# Mutational analysis of a minibinder against a Bacteroidota four helix bundle protein

The helical face of this four helix bundle protein from Bacteroidota poses a mixed chemical problem. Aromatic and aliphatic side chains lie among amides, hydroxyls and charges, so a binder must cover nonpolar surface without leaving polar groups buried and unpaired.

Target sequence: MKHNFKNLKIWILSLEITSDIHKICLDFPKSETYGLVSQMNRAAVSMPSNIAEGSNRENVHFKHYLNISLGSSFELQTQLLIANQNKYLSNEKSNEIENKIIEFQKMTVGFINKL

Starting sequence of the 64-residue minibinder: MDVIELLARLSPEEREQAKEAMRYKAASSGPRDPEKIERIVEPRLRFLNGEIDAAEFQREIRAQ

A model of the two together, with the target as the first chain:
Amino acid sequence: MKHNFKNLKIWILSLEITSDIHKICLDFPKSETYGLVSQMNRAAVSMPSNIAEGSNRENVHFKHYLNISLGSSFELQTQLLIANQNKYLSNEKSNEIENKIIEFQKMTVGFINKL
Amino acid sequence: MDVIELLARLSPEEREQAKEAMRYKAASSGPRDPEKIERIVEPRLRFLNGEIDAAEFQREIRAQ
């Protein structure tokens, strides 16, 4: 099956999540610059990057990259919850972004299962 | 919205795929030793399932 990743809803949502993460990290304490800020931005960018990389591959290989993207989303979710526990962002903003991450996870699992 | 409640809405199949995905991610950028991969994955899964809190998760990761 041929996939143009720019039309994939999972790719579009992962870009939205990446933008949200970048925005909240601007307000994190400077002590986190090389900690949570670096880690969260790296995990967020990994999500769309692996979808795009996999979209050029046959389905068995696409599934491999999609699993890496999905794993990055659980890493990001963990980091977001830690940031929220440390009160680096509001509960409302944390819940909003986490809901998008969960939506991404469900959509990606469903997409993988259809390949 | 309760974090545990959100995670509990994943089906058993989706939870197993989450665990597999965490293994793929751990292996792609870190250790290749299956035991080390599981030491990264297991605490994260327990944290996301609400079985341990953030302080306990960070203590387990730091101990590695």

All structures and outcomes described here reflect a computed view of the interface, and none is a laboratory measurement.

In the starting design, binder helix 1 sets Gln17 against target Val109, Ala21 against Leu70, and Ala18 and Met22 against Phe74. Its Tyr24, Lys25 and Ser28 cover the target between His64 and Ser72. Helix 2 presents Arg44, Phe47 and Leu48 to the target stretch from Phe74 to Leu81, while helix 3 brings Ala54, Phe57 and Gln58 to the stretch from Thr78 to Gln85. Each mutant is made from, and compared with, the working design, meaning the best binder so far.

(1) R44A, in helix 2, is predicted to be severely damaging. Binder Arg44 lies against target Glu75 and Thr78, whereas the alanine mutant cannot be placed reliably on the target. Truncation removes both reach and a polar group beside an acidic residue, and either loss could matter. The starting sequence remains the working design.

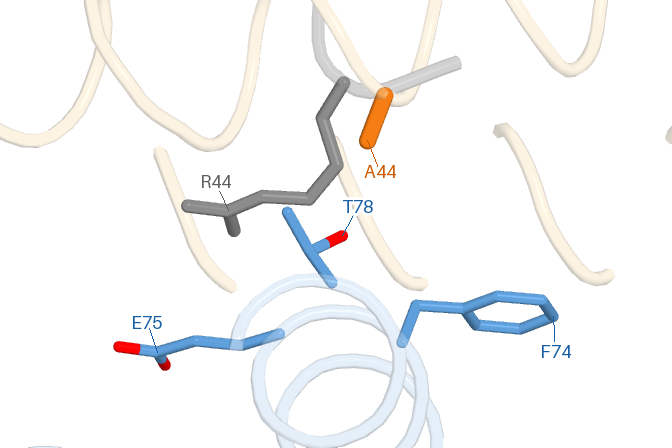
R44A near target Phe74, Glu75 and Thr78, with the old side chain in gray, the new one in orange and target residues in blue. Dashes in these pictures mark polar contacts in a single prediction; the description keeps to bonds found in a majority of the models.

(2) M22L, in helix 1, is computed to be unfavorable and is not kept. Binder Met22 rests on the ring of target Phe74; with leucine, the arrangement of the complex is uncertain. Since both residues are hydrophobic and similar in size, the flexible, unbranched shape of methionine may be what suits this spot.

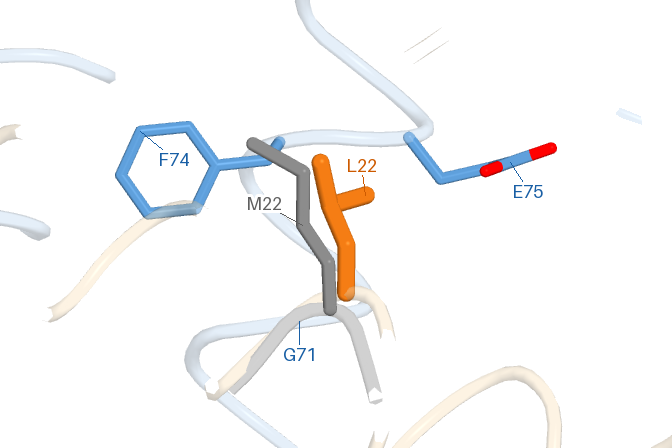
M22L beside target Gly71, Phe74 and Glu75.

(3) When Q17L in helix 1 is combined with R44A, predicted affinity decreases sharply. The original side chains meet target Val109 and the Glu75/Thr78 pair, respectively, but the mutant gives no dependable model of its contacts. R44A alone carries a large penalty, so little can be inferred about Q17L here. Neither mutation is retained.

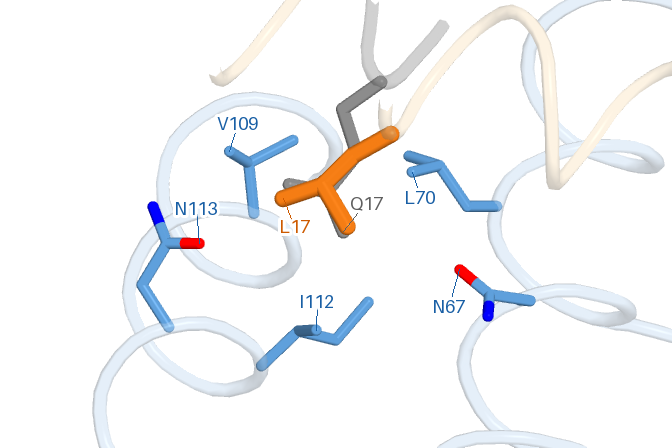
Q17L with target Asn67, Leu70, Val109, Ile112 and Asn113.

(4) K25L, in helix 1, is predicted to destabilize the complex greatly and is set aside. Binder Lys25 lies across target Gly71 and Ser72 and hydrogen bonds to the serine. No well-defined binding mode emerges with leucine, which lacks a side-chain donor and may fit less well over the glycine.

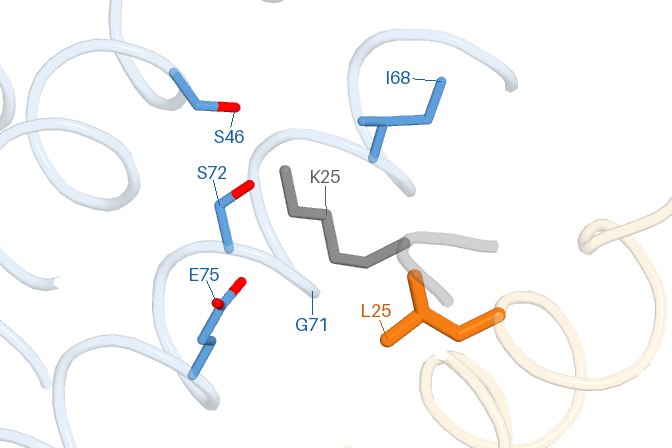
K25L superimposed on the earlier design's pose, with target Ser46, Ile68, Gly71, Ser72 and Glu75.

(5) L6S, in the N-terminal loop, together with R44Q is predicted to improve binding, and this mutant becomes the working design. Binder Leu6 has no consistent target partner, whereas Ser6 hydrogen bonds to target Gln77. Gln44 only grazes target Phe74, Glu75 and Thr78. Meanwhile, binder Lys25 exchanges its hydrogen bond to Ser72 for a salt bridge with Glu75, and binder Gln17 leaves Val109. Removing arginine may free the glutamate to pair with lysine, although the contributions of the two mutations cannot be separated.

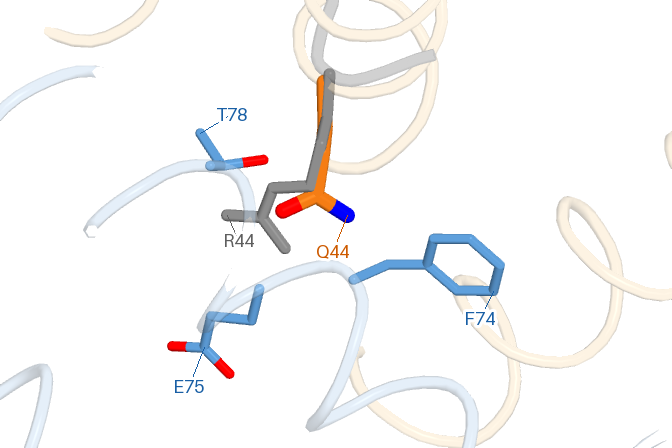
R44Q alongside target Phe74, Glu75 and Thr78.

(6) F47N, in helix 2, is predicted to impair binding severely and is dropped. The binder's Phe47 ring covers target Thr78 and Leu81, and the asparagine mutant has no trustworthy placement. A small polar amide is probably a poor partner for the threonine methyl group and the leucine side chain.

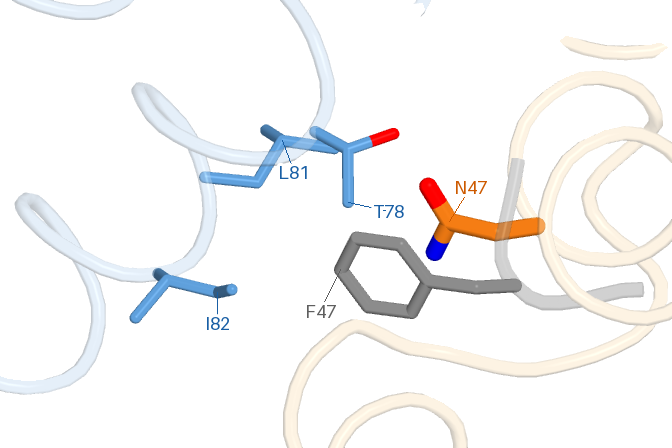
F47N facing target Thr78, Leu81 and Ile82.

(7) F47L is predicted to be tolerated, with essentially no change. Leucine maintains the packing against target Thr78 and Leu81, suggesting that the position needs hydrophobic bulk more than aromaticity. Binder Glu14 gains a salt bridge with target Lys106 and binder Gln17 returns to Val109, without a net advantage. The working design keeps Phe47.

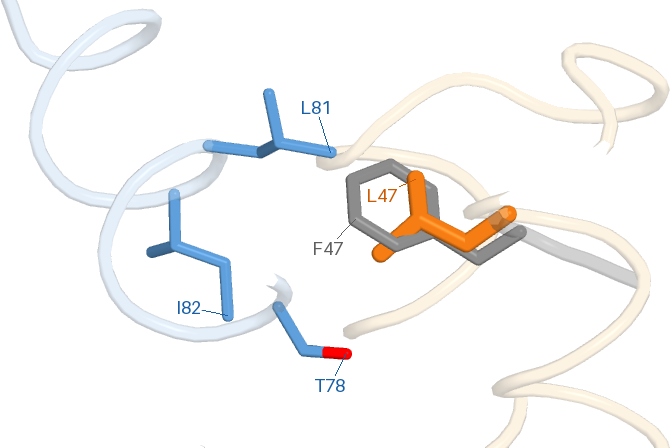
F47L facing target Thr78, Leu81 and Ile82.

(8) Q44L is computed to be highly unfavorable, so glutamine stays. Binder Gln44 makes only glancing contact with target Phe74, Glu75 and Thr78, yet leucine leaves the complex poorly defined. Taken with the alanine result, this suggests that a long side chain with a polar tip suits the surroundings of Glu75.

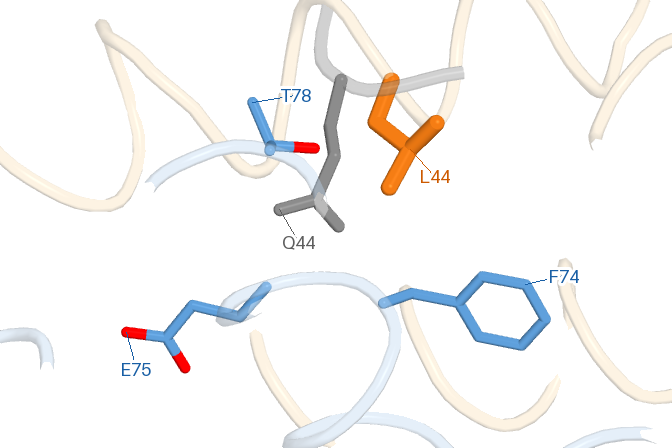
Q44L near target Phe74, Glu75 and Thr78.

(9) With M22F, predicted affinity decreases steeply, and the mutation is discarded. Methionine packs against target Phe74, but no reliable structure shows a second ring doing the same. As with leucine, hydrophobicity appears insufficient; a rigid aromatic group may not fit the space that methionine occupies.

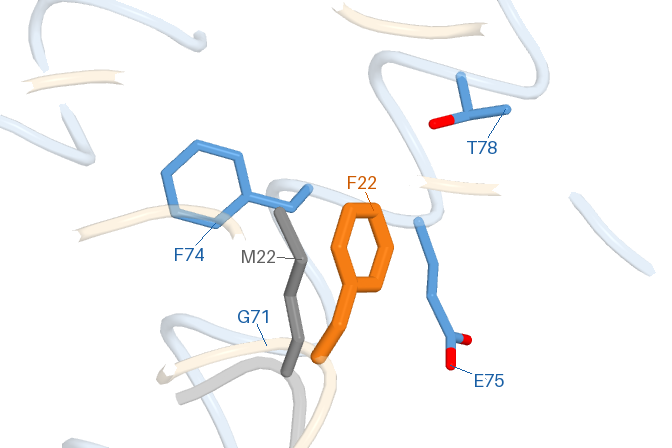
M22F with target Gly71, Phe74, Glu75 and Thr78.

(10) K25V is predicted to be very damaging and is not adopted. In the working design, binder Lys25 covers target Gly71 and Ser72 and pairs with Glu75. The mutant's position on the target is unresolved, plausibly because short, branched valine supplies neither the reach nor the charge of lysine.

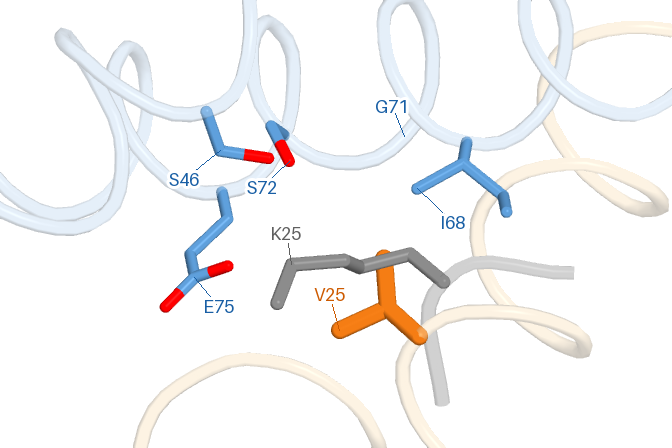
K25V among target Ser46, Ile68, Gly71, Ser72 and Glu75.

(11) A18I in helix 1 and A54Y in helix 3 are jointly predicted to destabilize the complex strongly. Like the alanines, Ile18 contacts target Phe74 and Tyr54 contacts target Gln85. The tyrosine also reaches target Ile82 and hydrogen bonds to Asn86. These contacts do not explain the loss. Crowding by either larger residue is possible, and both alanines are kept.

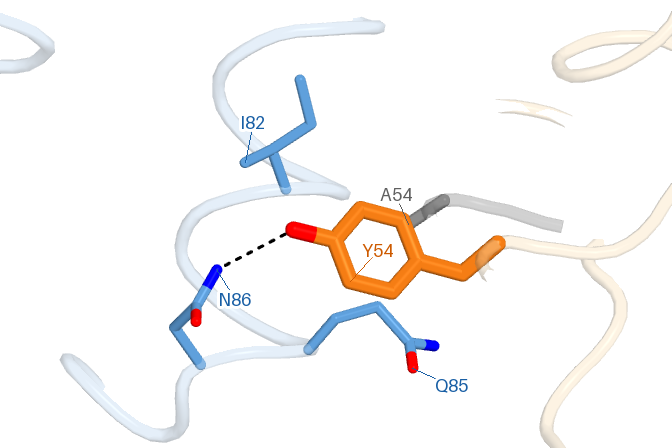
A54Y beside target Ile82, Gln85 and Asn86.

(12) F57A, in helix 3, is predicted to impair binding greatly and is rejected. Binder Phe57 spans target Thr78 and Ile82, while the alanine mutant finds no convincing docked position. A methyl group probably leaves this largely nonpolar patch uncovered and may also loosen packing between the binder's own helices.

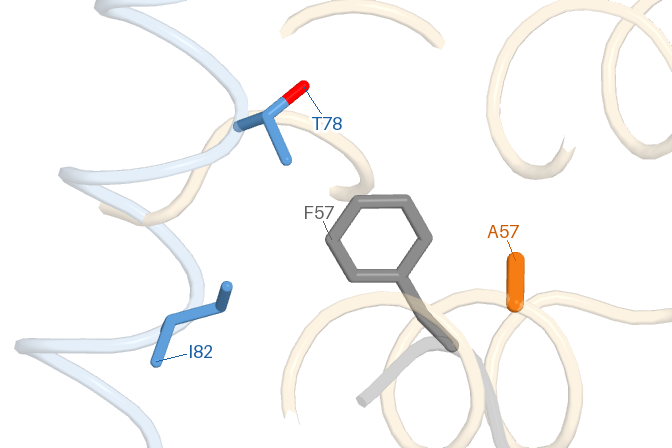
F57A overlaid on the earlier design's pose, with target Thr78 and Ile82.

(13) D2I, in the N-terminal loop, is predicted to be advantageous and enters the working design. Neither residue at position 2 holds a persistent target contact in this comparison. Nearby, however, binder Ile4 now packs against target Leu81, and binder Arg9 hydrogen bonds to target Asn99 and leans on Ile102. The benefit may therefore be indirect, arising from a repositioned loop.

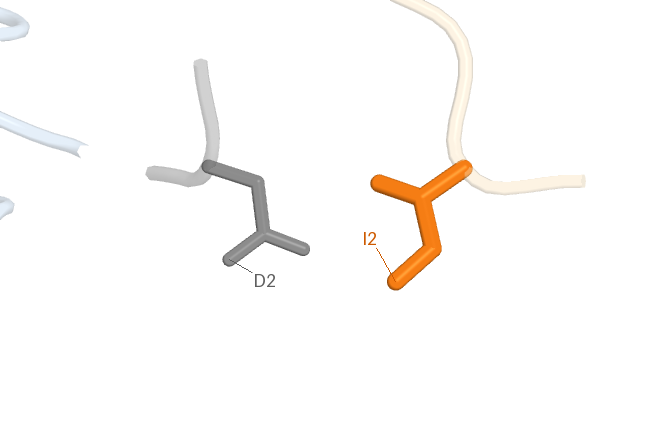
D2I with the old binder laid onto the new pose and no target residue close enough to draw.

(14) I61K, in helix 3, is predicted to stabilize the complex and is carried forward. Neither isoleucine nor lysine consistently touches the target, so the contacts offer no explanation. Lysine might be better suited to solvent exposure or might shift the binder's overall charge usefully, but both ideas are conjecture.

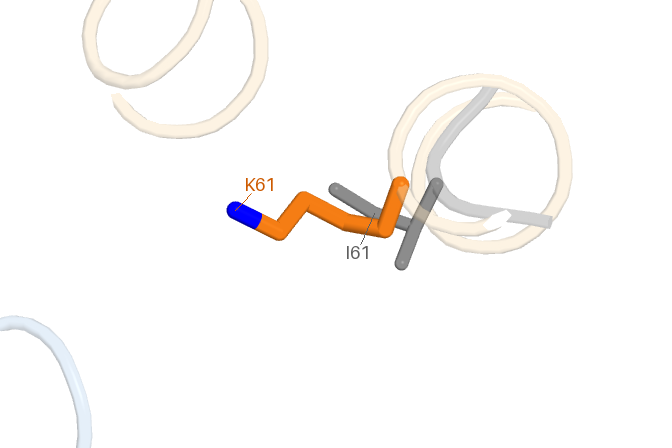
I61K, with no target residue near enough to be shown.

(15) Q17L, made alone, is computed to be strongly unfavorable and is not retained. Binder Gln17 by now hydrogen bonds to target Asn67 and rests against Val109. Leucine preserves only the Val109 contact, and binder Glu14 also loses its packing against target Lys106. The amide appears to help position helix 1 in a way that a similarly sized hydrocarbon cannot.

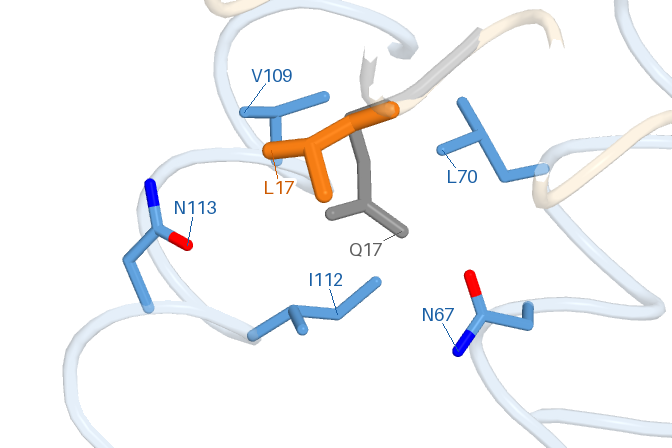
Q17L among target Asn67, Leu70, Val109, Ile112 and Asn113.

(16) For K25I, predicted affinity decreases, and lysine is kept. Isoleucine still covers target Gly71 and packs against Ile68 and Glu75, but the Ser72 hydrogen bond and Glu75 salt bridge disappear. Elsewhere, binder Ser28 loses contact with Ile68, while binder Gln44 gains a hydrogen bond to the backbone of target Phe74. In line with the leucine and valine mutants, nonpolar bulk seems unable to replace the lysine amino group.

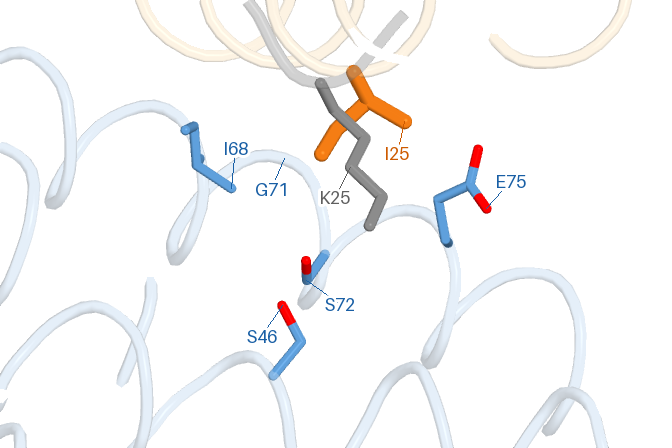
K25I with target Ser46, Ile68, Gly71, Ser72 and Glu75.

(17) The combination of L10F, in the N-terminal loop, and M22V is predicted to be highly damaging. Binder Phe10 keeps leucine's contacts with target Phe74 and Lys106 and adds Gln105 and Val109, while Val22 still meets Phe74. Binder Gln17 gains a hydrogen bond to target Asn113. However, those from binder Ser6 to target Glu98 and from Arg9 to Asn99 are lost, as is the packing of Glu14 on Lys106. Loop displacement or a poor fit at position 22 could be responsible, and neither mutation is kept.

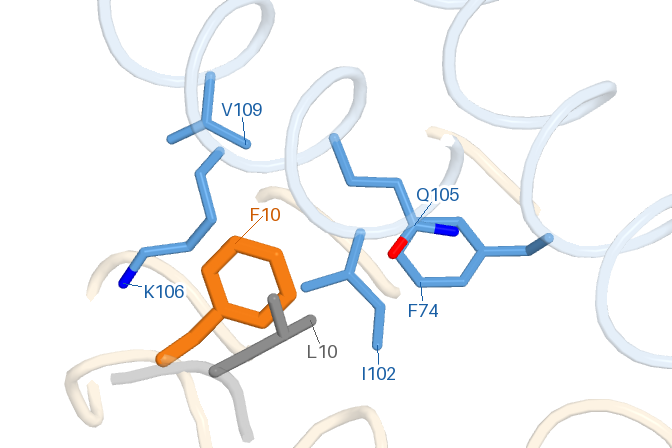
L10F near target Phe74, Ile102, Gln105, Lys106 and Val109.

(18) F47N, now made in the working design carrying D2I and I61K, is again predicted to impair binding severely. Where phenylalanine packs against target Thr78 and Leu81, asparagine scarcely reaches them. New hydrogen bonds from binder Glu13 to target Asn113 and from binder Gln44 to the Phe74 backbone apparently cannot compensate, and Phe47 remains.

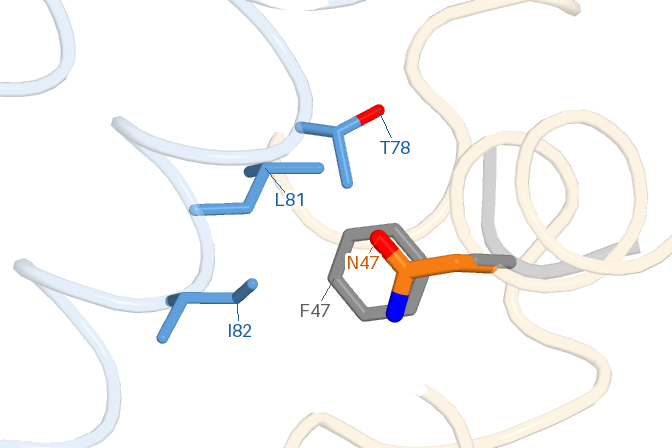
F47N beside target Thr78, Leu81 and Ile82.

The best design overall is mutant 14, which carries L6S, R44Q, D2I and I61K. It is computed to be far more favorable than the starting design, and its interface is predicted with confidence.

Final sequence: MIVIESLARLSPEEREQAKEAMRYKAASSGPRDPEKIERIVEPQLRFLNGEIDAAEFQREKRAQ

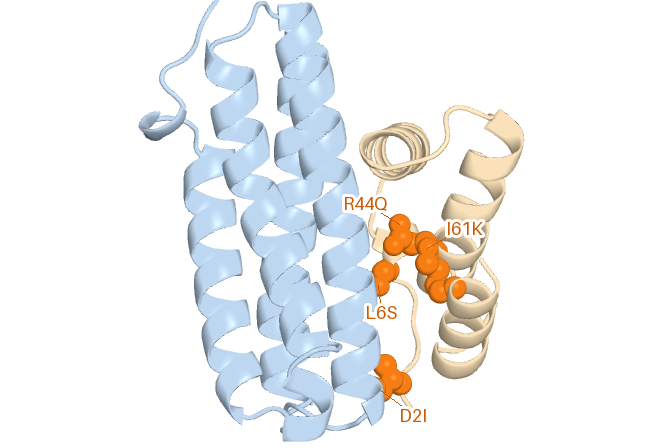
The whole final complex, with the target in pale blue, the binder in pale orange and side chains that differ from the start as orange spheres.

For this target, the predictions favor a closely fitted hydrophobic center flanked by specific polar contacts. Binder Leu7, Leu10, Ala18, Met22 and Leu48 surround target Phe74, with methionine preferred over leucine or phenylalanine at position 22. The target patch formed by Thr78, Leu81 and Ile82 calls for substantial nonpolar side chains: phenylalanine or leucine at binder position 47, and phenylalanine over alanine at 57.

Around this center, the predictions favor binder Lys25 for target Glu75 and Ser72, Gln17 for target Asn67, and a long polar residue at 44, where glutamine is favored in combination with Ser6. Ile2 and Lys61 are also preferred, possibly for indirect reasons, although Ile2 does reach target Asn84 and Gln85 in the final model. The changes to avoid are aliphatic replacements at 17, 25 and 44, loss of hydrophobic bulk at 47 or 57, and the pairs A18I/A54Y and L10F/M22V, which add contacts yet sharply lower predicted affinity.